# Substitutions in an antibody Fv against a muconolactone isomerase domain protein

The site is marked by a lone aspartate, set in a target loop rich in proline and glycine. It belongs to a muconolactone isomerase domain-containing protein from Pseudomonadota, and the binder is an antibody Fv. Nothing here was measured in a laboratory: the structures were modelled, and each effect was called from the prediction model's own confidence in the interface.

Target sequence: MAHTTSMPATPTTKILAIGTFPPGTDMQLVQSILPTEVRETAQLYLGGAIDQWYSLQDQPGVVFILNMTDVSQAHEMLEELPLGKAHLMTFSLLPIGPLKPLSKLF

Starting design, heavy-chain then light-chain: VH: EVQLVESGGGLVQPGGSLRLSCAASGYTFSDYILHWVRQAPGKGLEWVGYNYAEYDYTNYNEKFKGRFTISSDKSKNTAYLQMNSLRAEDTAVYYCSRLLPRKGLDYWGQGTLVTVSS VL: DIQMTQSPSSLSASVGDRVTITCRASQAINKYLAWYQQKPGKAPKLLIYSASTLQTGVPSRFSGSGSGTDFTLTISSLQPEDFATYYCQEDYIVFATFGQGTKVEIK

Numbering runs sequentially along each chain. The aspartate is D26 of the target. In the starting model, heavy-chain Y50, Y57 and N59 all hydrogen-bonded to it, while Y50, Y52 and Y57 covered target L29 beside it. Heavy-chain P101 and R102 lay against target H87, and light-chain Y92, I93 and F95 lined the loop from P22 to D26.

Round 1. The substitution was V to P at light-chain position 94, in CDR-L3, where V94 only grazed target L88. The V94P variant was predicted to be a weaker binder than the current lead, which stayed unchanged. P94 actually sat more firmly against L88, so the contacts do not explain the loss. Proline's rigidity may have disturbed the loop.

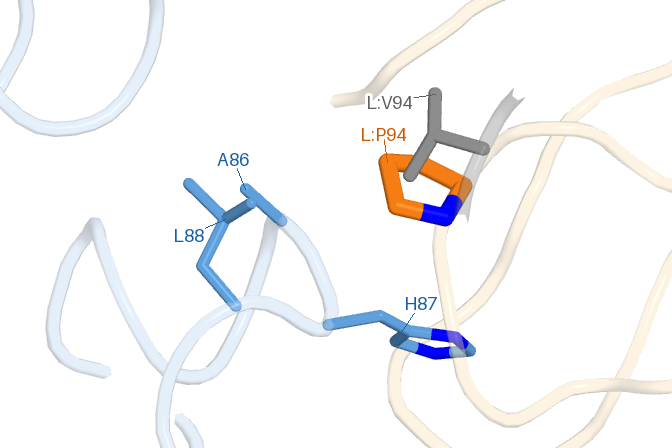
Light-chain V94P beside target A86, H87 and L88, with the old side chain in gray, the new one in orange and the target's residues in blue. Dashes in these pictures mark polar contacts in a single prediction; the discussion ignores those that don't recur across predictions.

Round 2. Two heavy-chain substitutions came together: Y to K at position 50 and P to N at position 101. Y50 hydrogen-bonded to target D26 and lay on L29, while P101 rested against H87. Y50K with P101N on the target: probable impairment, and a large one, so neither was kept. The model found no placement it could trust, leaving no new contacts to read. Lysine could offer D26 a charge but not an aromatic ring for L29, which may have mattered, though the pair cannot be separated.

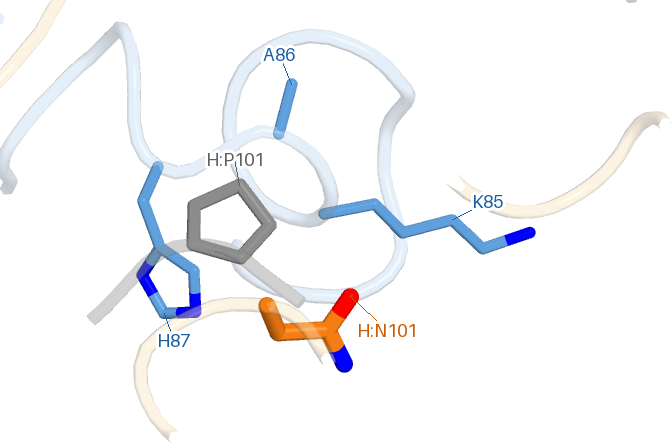
Heavy-chain P101N laid onto the earlier design's pose, near target K85, A86 and H87.

Round 3. Two CDR-H2 substitutions were combined on the heavy-chain: Y to F at position 55 and Y to E at position 57. Y55 touched target I33 and T36. Y57 hydrogen-bonded to D26 and to the backbone of L29, and lay along D26, Q28 and L29. With Y55F and Y57E under evaluation, the resulting binder was predicted to be about as tight as the current lead, which was retained. F55 kept I33 and T36 and added P82, but E57 held only L29, and Y50 lost both D26 and L29. New hydrogen bonds formed from heavy-chain D31, Y32 and Y52 to K85, E80 and P82. Repulsion between E57 and D26, both acidic, probably cost contacts that the gains offset.

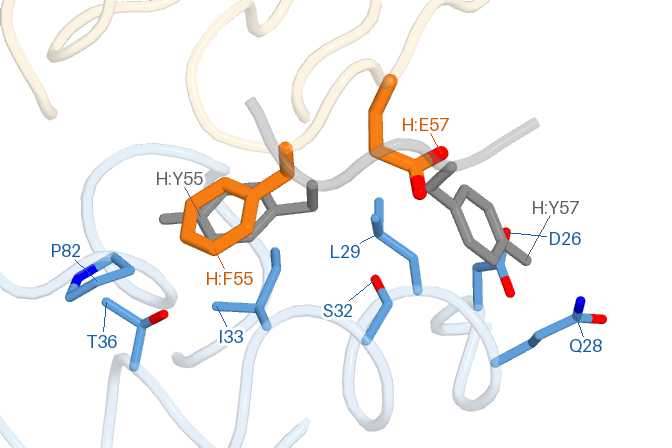
Heavy-chain Y55F and Y57E with target D26, Q28, L29, S32, I33, T36 and P82.

Round 4. Heavy-chain position 50 was changed alone, Y to W. Y50 still supplied its hydrogen bond to target D26 and its contact with L29. The effect of Y50W on binding, judged against the current lead, was predicted to be a large reduction, and Y50 was kept. Again no dependable placement emerged. Tryptophan is aromatic but bulkier and lacks tyrosine's hydroxyl, so size or the lost polar group may be to blame.

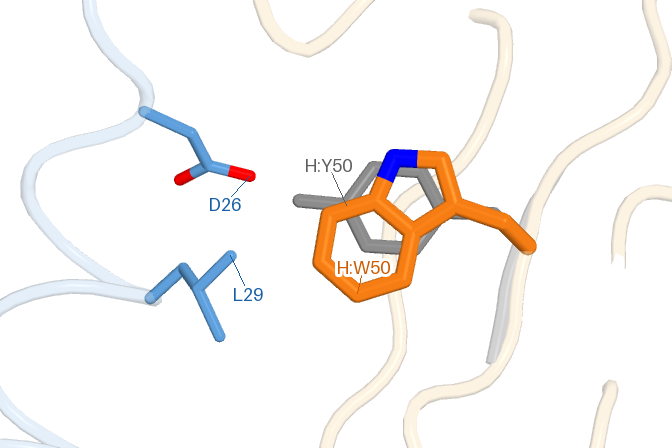
Heavy-chain Y50W laid onto the earlier design's pose, near target D26 and L29.

Round 5. Y to W at heavy-chain position 50 was paired with Y to I at position 57. The old residues shared target D26 and L29, with Y57 also reaching Q28. The predicted consequence for binding was that it worsened greatly, and the lead did not change. The model could not settle the complex. Since W50 alone had done the same, this round says little about I57, although isoleucine has no side-chain group to hydrogen-bond with D26.

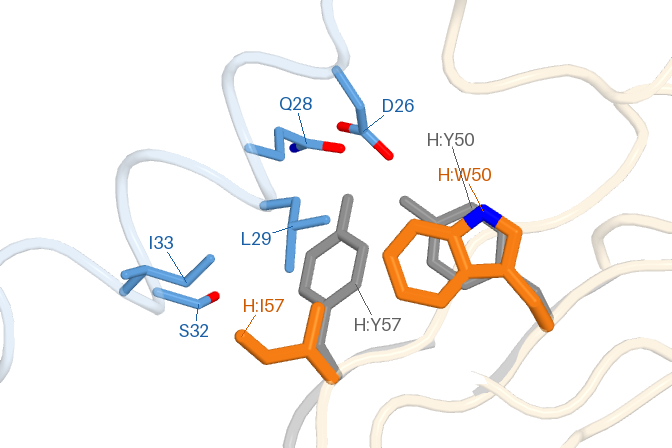
Heavy-chain Y57I and Y50W laid onto the earlier design's pose, with target D26, Q28, L29, S32 and I33.

Round 6. The substitution was Y to V at heavy-chain position 55, where Y55 lay against target I33 and T36. Logged Y55V. Predicted affinity for the target: worsened, so Y55 stayed. V55 touched S32 and I33 but no longer T36. Heavy-chain Y52 shifted from L29 to I33, P101 left H87, and D31 gained a salt bridge with K85. Valine's smaller surface probably covered the target helix less well.

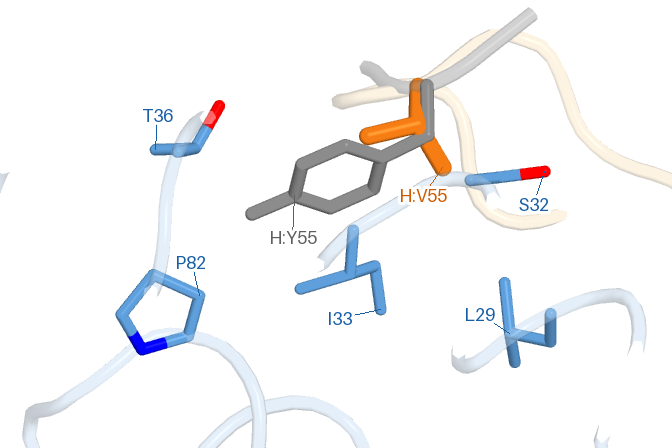
Heavy-chain Y55V with target L29, S32, I33, T36 and P82.

Round 7. Y to H at heavy-chain position 57 was joined by N to R at light-chain position 30, in CDR-L1. Y57 held target D26, Q28 and L29 as before, while N30 had no steady contact with the target. The combined variant was predicted to be a stronger binder than the current lead, and both substitutions were carried forward. H57 kept the hydrogen bond to D26 and the contacts with Q28 and L29, losing only the bond to L29's backbone. R30 hydrogen-bonded to S92 and to the backbone of F91. Arginine's length and polarity probably let it reach this strand, but the share due to each change is unknown.

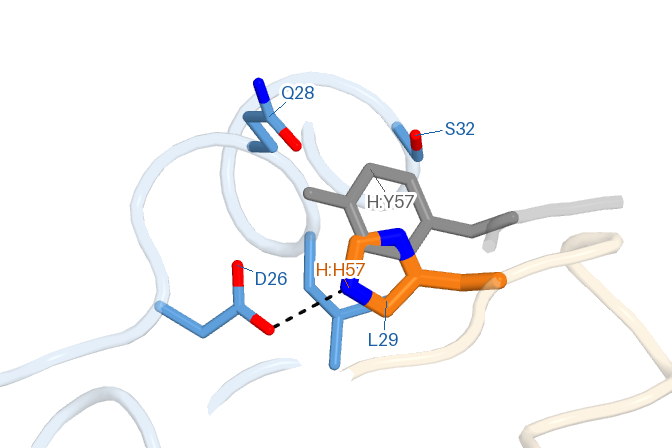
Heavy-chain Y57H with target D26, Q28, L29 and S32.

Round 8. R to H at heavy-chain position 102, in CDR-H3, came with D to Q at light-chain position 91. R102 formed a salt bridge with target E79, lay on H87 and hydrogen-bonded to H87 through its own backbone. D91 made slight contact with H87. R102H with D91Q on the target: probable impairment, so neither entered the lead. H102 kept the backbone bond to H87 and made a side-chain bond to the backbone of E79, but the salt bridge was gone. Q91 still only brushed H87. Histidine is shorter and often uncharged, which may explain the loss, though the pairing leaves doubt.

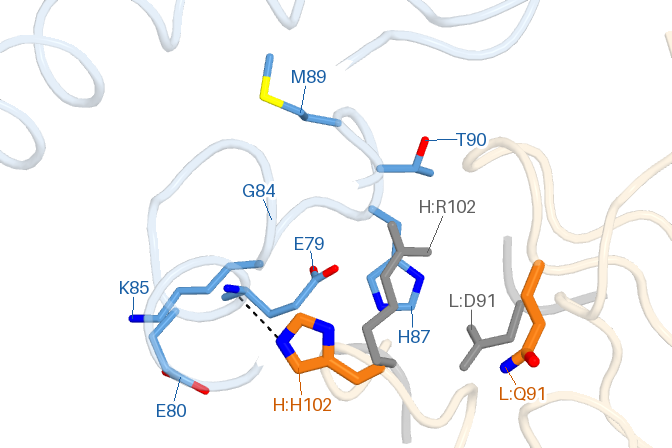
Heavy-chain R102H and light-chain D91Q with target E79, E80, G84, K85, H87, M89 and T90.

Round 9. L to Q at heavy-chain position 99 was combined with V to I at light-chain position 94. L99 lay on target H87, and V94 lightly touched D26, A86, H87 and L88. With L99Q and V94I under evaluation, the resulting binder was predicted to be looser than the current lead, which stood. Q99 had no steady contact, while I94 settled on L88. Swapping a greasy side chain for a polar one at position 99 is a plausible cause, but this round could not isolate it.

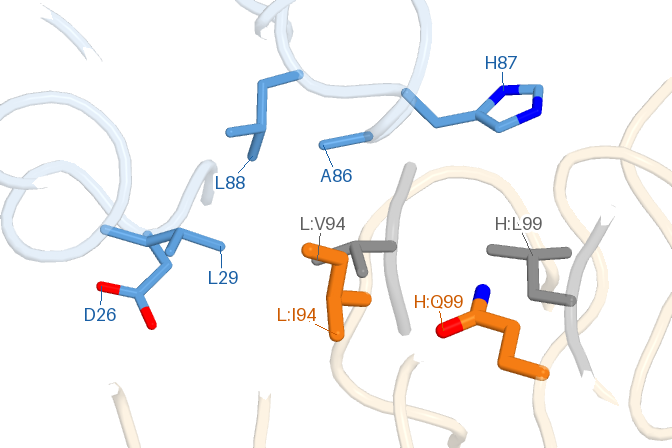
Light-chain V94I and heavy-chain L99Q with target D26, L29, A86, H87 and L88.

Round 10. Heavy-chain position 52 was changed from Y to N. Y52 covered target L29 and A86. The effect of Y52N on binding, judged against the current lead, was predicted to be a large reduction, and Y52 was retained. N52 only skimmed A86, and neighboring Y50 lost both D26 and L29. New salt bridges from heavy-chain D31 to K85 and K103 to E76 did not rescue the prediction. Asparagine is probably too small and polar to replace the ring over this greasy patch.

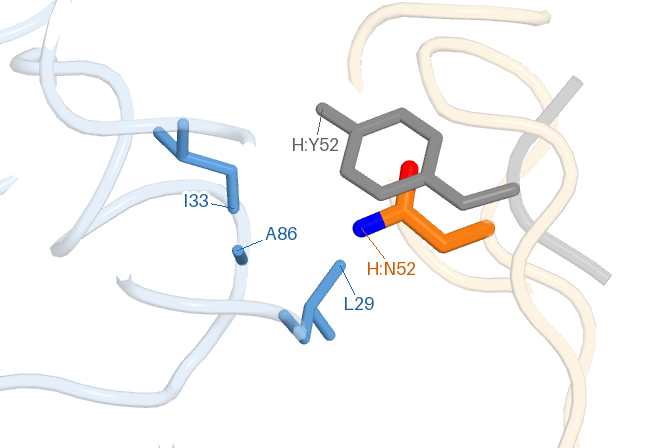
Heavy-chain Y52N with target L29, I33 and A86.

Round 11. Y to I at heavy-chain position 50 was paired with Y to F at light-chain position 32. Heavy-chain Y50 held target D26 and L29, while light-chain Y32 had slight contact with H75 and E79. The predicted consequence for binding was that it worsened, and both tyrosines stayed. I50 had no steady contact and F32 lightly met T90. Light-chain D91 gained a hydrogen bond to H87, but R30 lost its bond to S92. Isoleucine's side chain cannot hydrogen-bond to D26, a likely part of the loss, with F32's share unresolved.

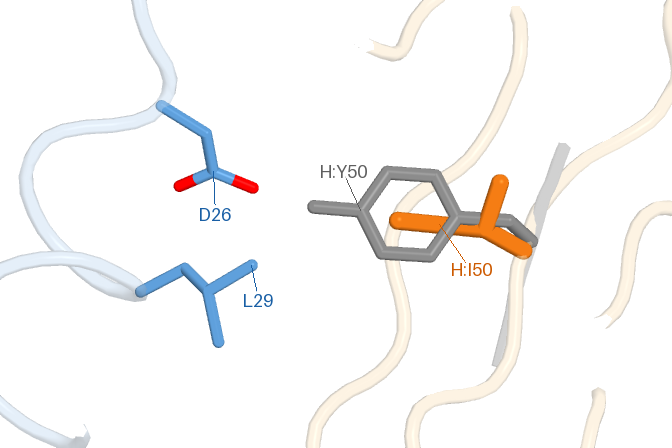
Heavy-chain Y50I with target D26 and L29.

Round 12. R to A at heavy-chain position 102 came with F to Y at light-chain position 95. R102 held target E79 and H87, and F95 lay against D26. Logged R102A with F95Y. Predicted affinity for the target: greatly worsened, so the lead kept R102 and F95. A102 retained only its backbone bond to H87, and Y95 had just a light touch on G24 and D26. Alanine has neither the charge nor the length to reach E79, which probably contributed, though F95Y may have too.

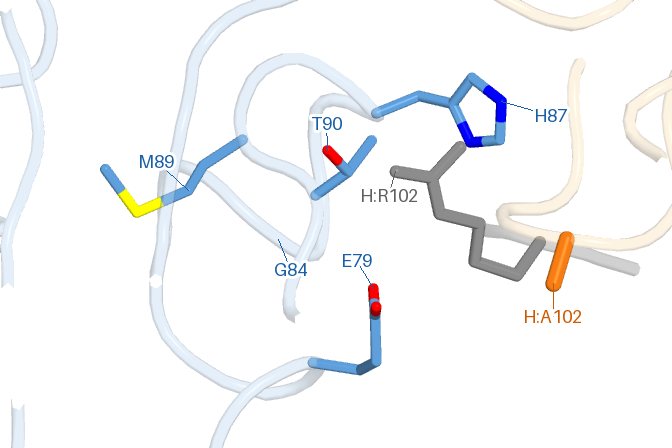
Heavy-chain R102A with target E79, G84, H87, M89 and T90.

Round 13. R to K at heavy-chain position 102 was joined by I to T at light-chain position 93. R102 had its salt bridge with target E79 and its contacts with H87, and I93 lay on P22. The combined variant was predicted to be a stronger binder than the current lead, and both substitutions were carried forward. K102 kept the salt bridge and the H87 contacts and added a side-chain bond to the backbone of M89. T93 hydrogen-bonded to H87 through its backbone. Lysine preserves the positive charge that suits E79, but the gain cannot be divided between the two changes.

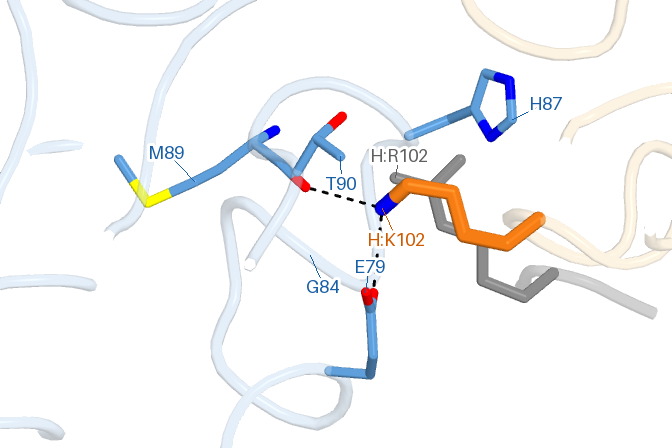
Heavy-chain R102K with target E79, G84, H87, M89 and T90.

Round 14. Y to P at heavy-chain position 50 came with Y to R at light-chain position 32. In this lead, heavy-chain Y50 sat lightly by target D26 and L29, and light-chain Y32 lay on T90. Y50P with Y32R on the target: probable impairment, and a large one, so neither was adopted. No reliable placement was found. Proline brings neither an aromatic ring nor a hydroxyl to position 50, a possible cause that the pairing leaves unproven.

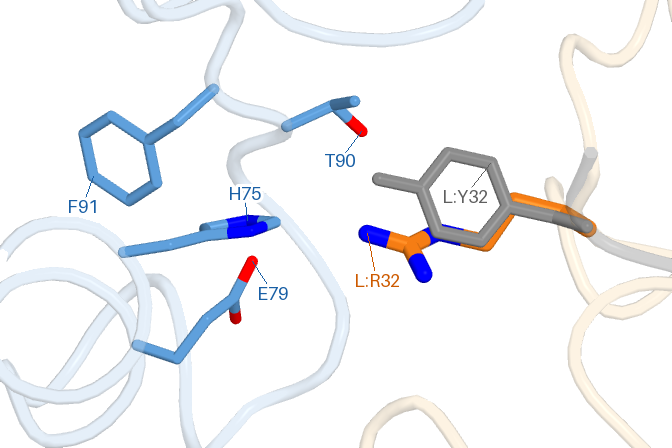
Light-chain Y32R laid onto the earlier design's pose, near target H75, E79, T90 and F91.

Round 15. V to I at light-chain position 94 was tried alone, with V94 lying against target H87. With V94I under evaluation, the resulting binder was predicted to be tighter than the current lead, and I94 was carried forward. I94 spread light contacts over D26, L29, A86, H87 and L88, and heavy-chain I33 regained A86. The slightly larger greasy side chain probably reaches more of this pocket.

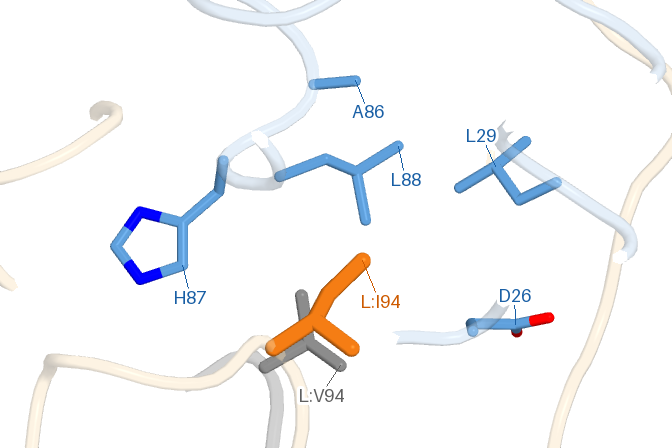
Light-chain V94I with target D26, L29, A86, H87 and L88.

Round 16. P to I at heavy-chain position 101 was paired with Y to A at light-chain position 32. P101 touched target K85 and H87, and Y32 lay on T90. The effect of P101I with Y32A on binding, judged against the current lead, was predicted to be a large reduction, and the lead was unchanged. I101 kept K85 but lost H87, and A32 had no steady contact. Heavy-chain K102 also lost its bond to the backbone of M89. Alanine is too small to replace the ring at T90, one likely factor among the two changes.

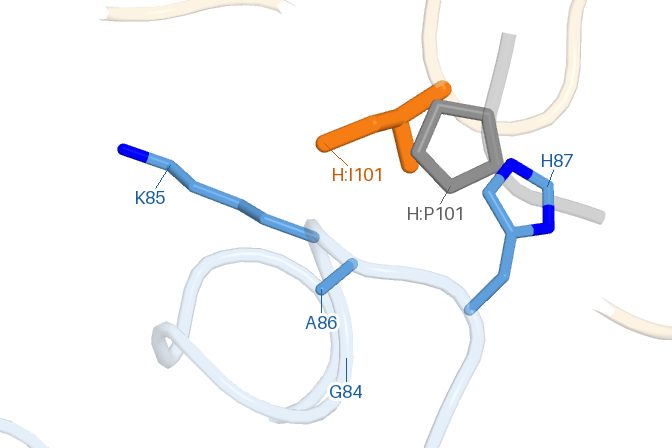
Heavy-chain P101I with target G84, K85, A86 and H87.

The best design overall was the lead from round 15. It combined heavy-chain Y57H and R102K with light-chain N30R, I93T and V94I, and was predicted to bind far better than the start.

Final design, heavy-chain then light-chain: VH: EVQLVESGGGLVQPGGSLRLSCAASGYTFSDYILHWVRQAPGKGLEWVGYNYAEYDHTNYNEKFKGRFTISSDKSKNTAYLQMNSLRAEDTAVYYCSRLLPKKGLDYWGQGTLVTVSS VL: DIQMTQSPSSLSASVGDRVTITCRASQAIRKYLAWYQQKPGKAPKLLIYSASTLQTGVPSRFSGSGSGTDFTLTISSLQPEDFATYYCQEDYTIFATFGQGTKVEIK

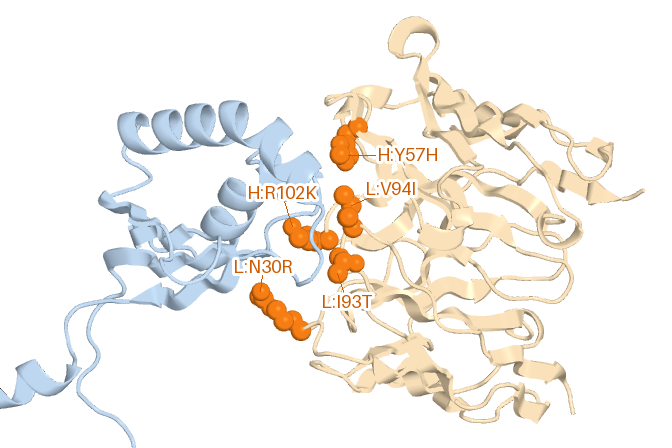
The whole final complex, with the target in pale blue, the binder in pale orange and the side chains that differ from the start as orange spheres.

## What this target wants from a binder

The predictions favor a tyrosine at heavy-chain position 50, where it can bond to target D26 and cover L29. Tryptophan alone was predicted to be much worse there, and lysine, isoleucine and proline also lost, though always with a partner. Position 52 wants a broad aromatic ring over L29 and A86, not a small polar residue. Position 55 also favors an aromatic: valine lost, while phenylalanine, tested only beside E57, held even. At position 57, histidine kept the bond to D26 within a winning pair. An acid facing D26 gave up contacts, though its pair came out level.

At heavy-chain position 102, the predictions favor a long, positively charged side chain for E79. Lysine came through in a winning pair, while histidine and alanine sat in losing ones. Nearby, L99 and P101 are best left to cover H87, since their replacements appeared only in losing pairs.

On the light-chain, isoleucine at position 94 has the clearest support, having won alone. Its earlier loss came beside L99Q in a different lead, and proline there also lost. Arginine at position 30 looks useful for bonding to the strand around S92, and threonine at position 93 is at least compatible with a better design, but each arrived with a partner. Tyrosine at position 32 is the cautious choice for T90, because phenylalanine, arginine and alanine all fell in losing pairs. Above all, the predictions warn against trading the rings near L29 for small or polar side chains, and against removing the positive charge that faces E79.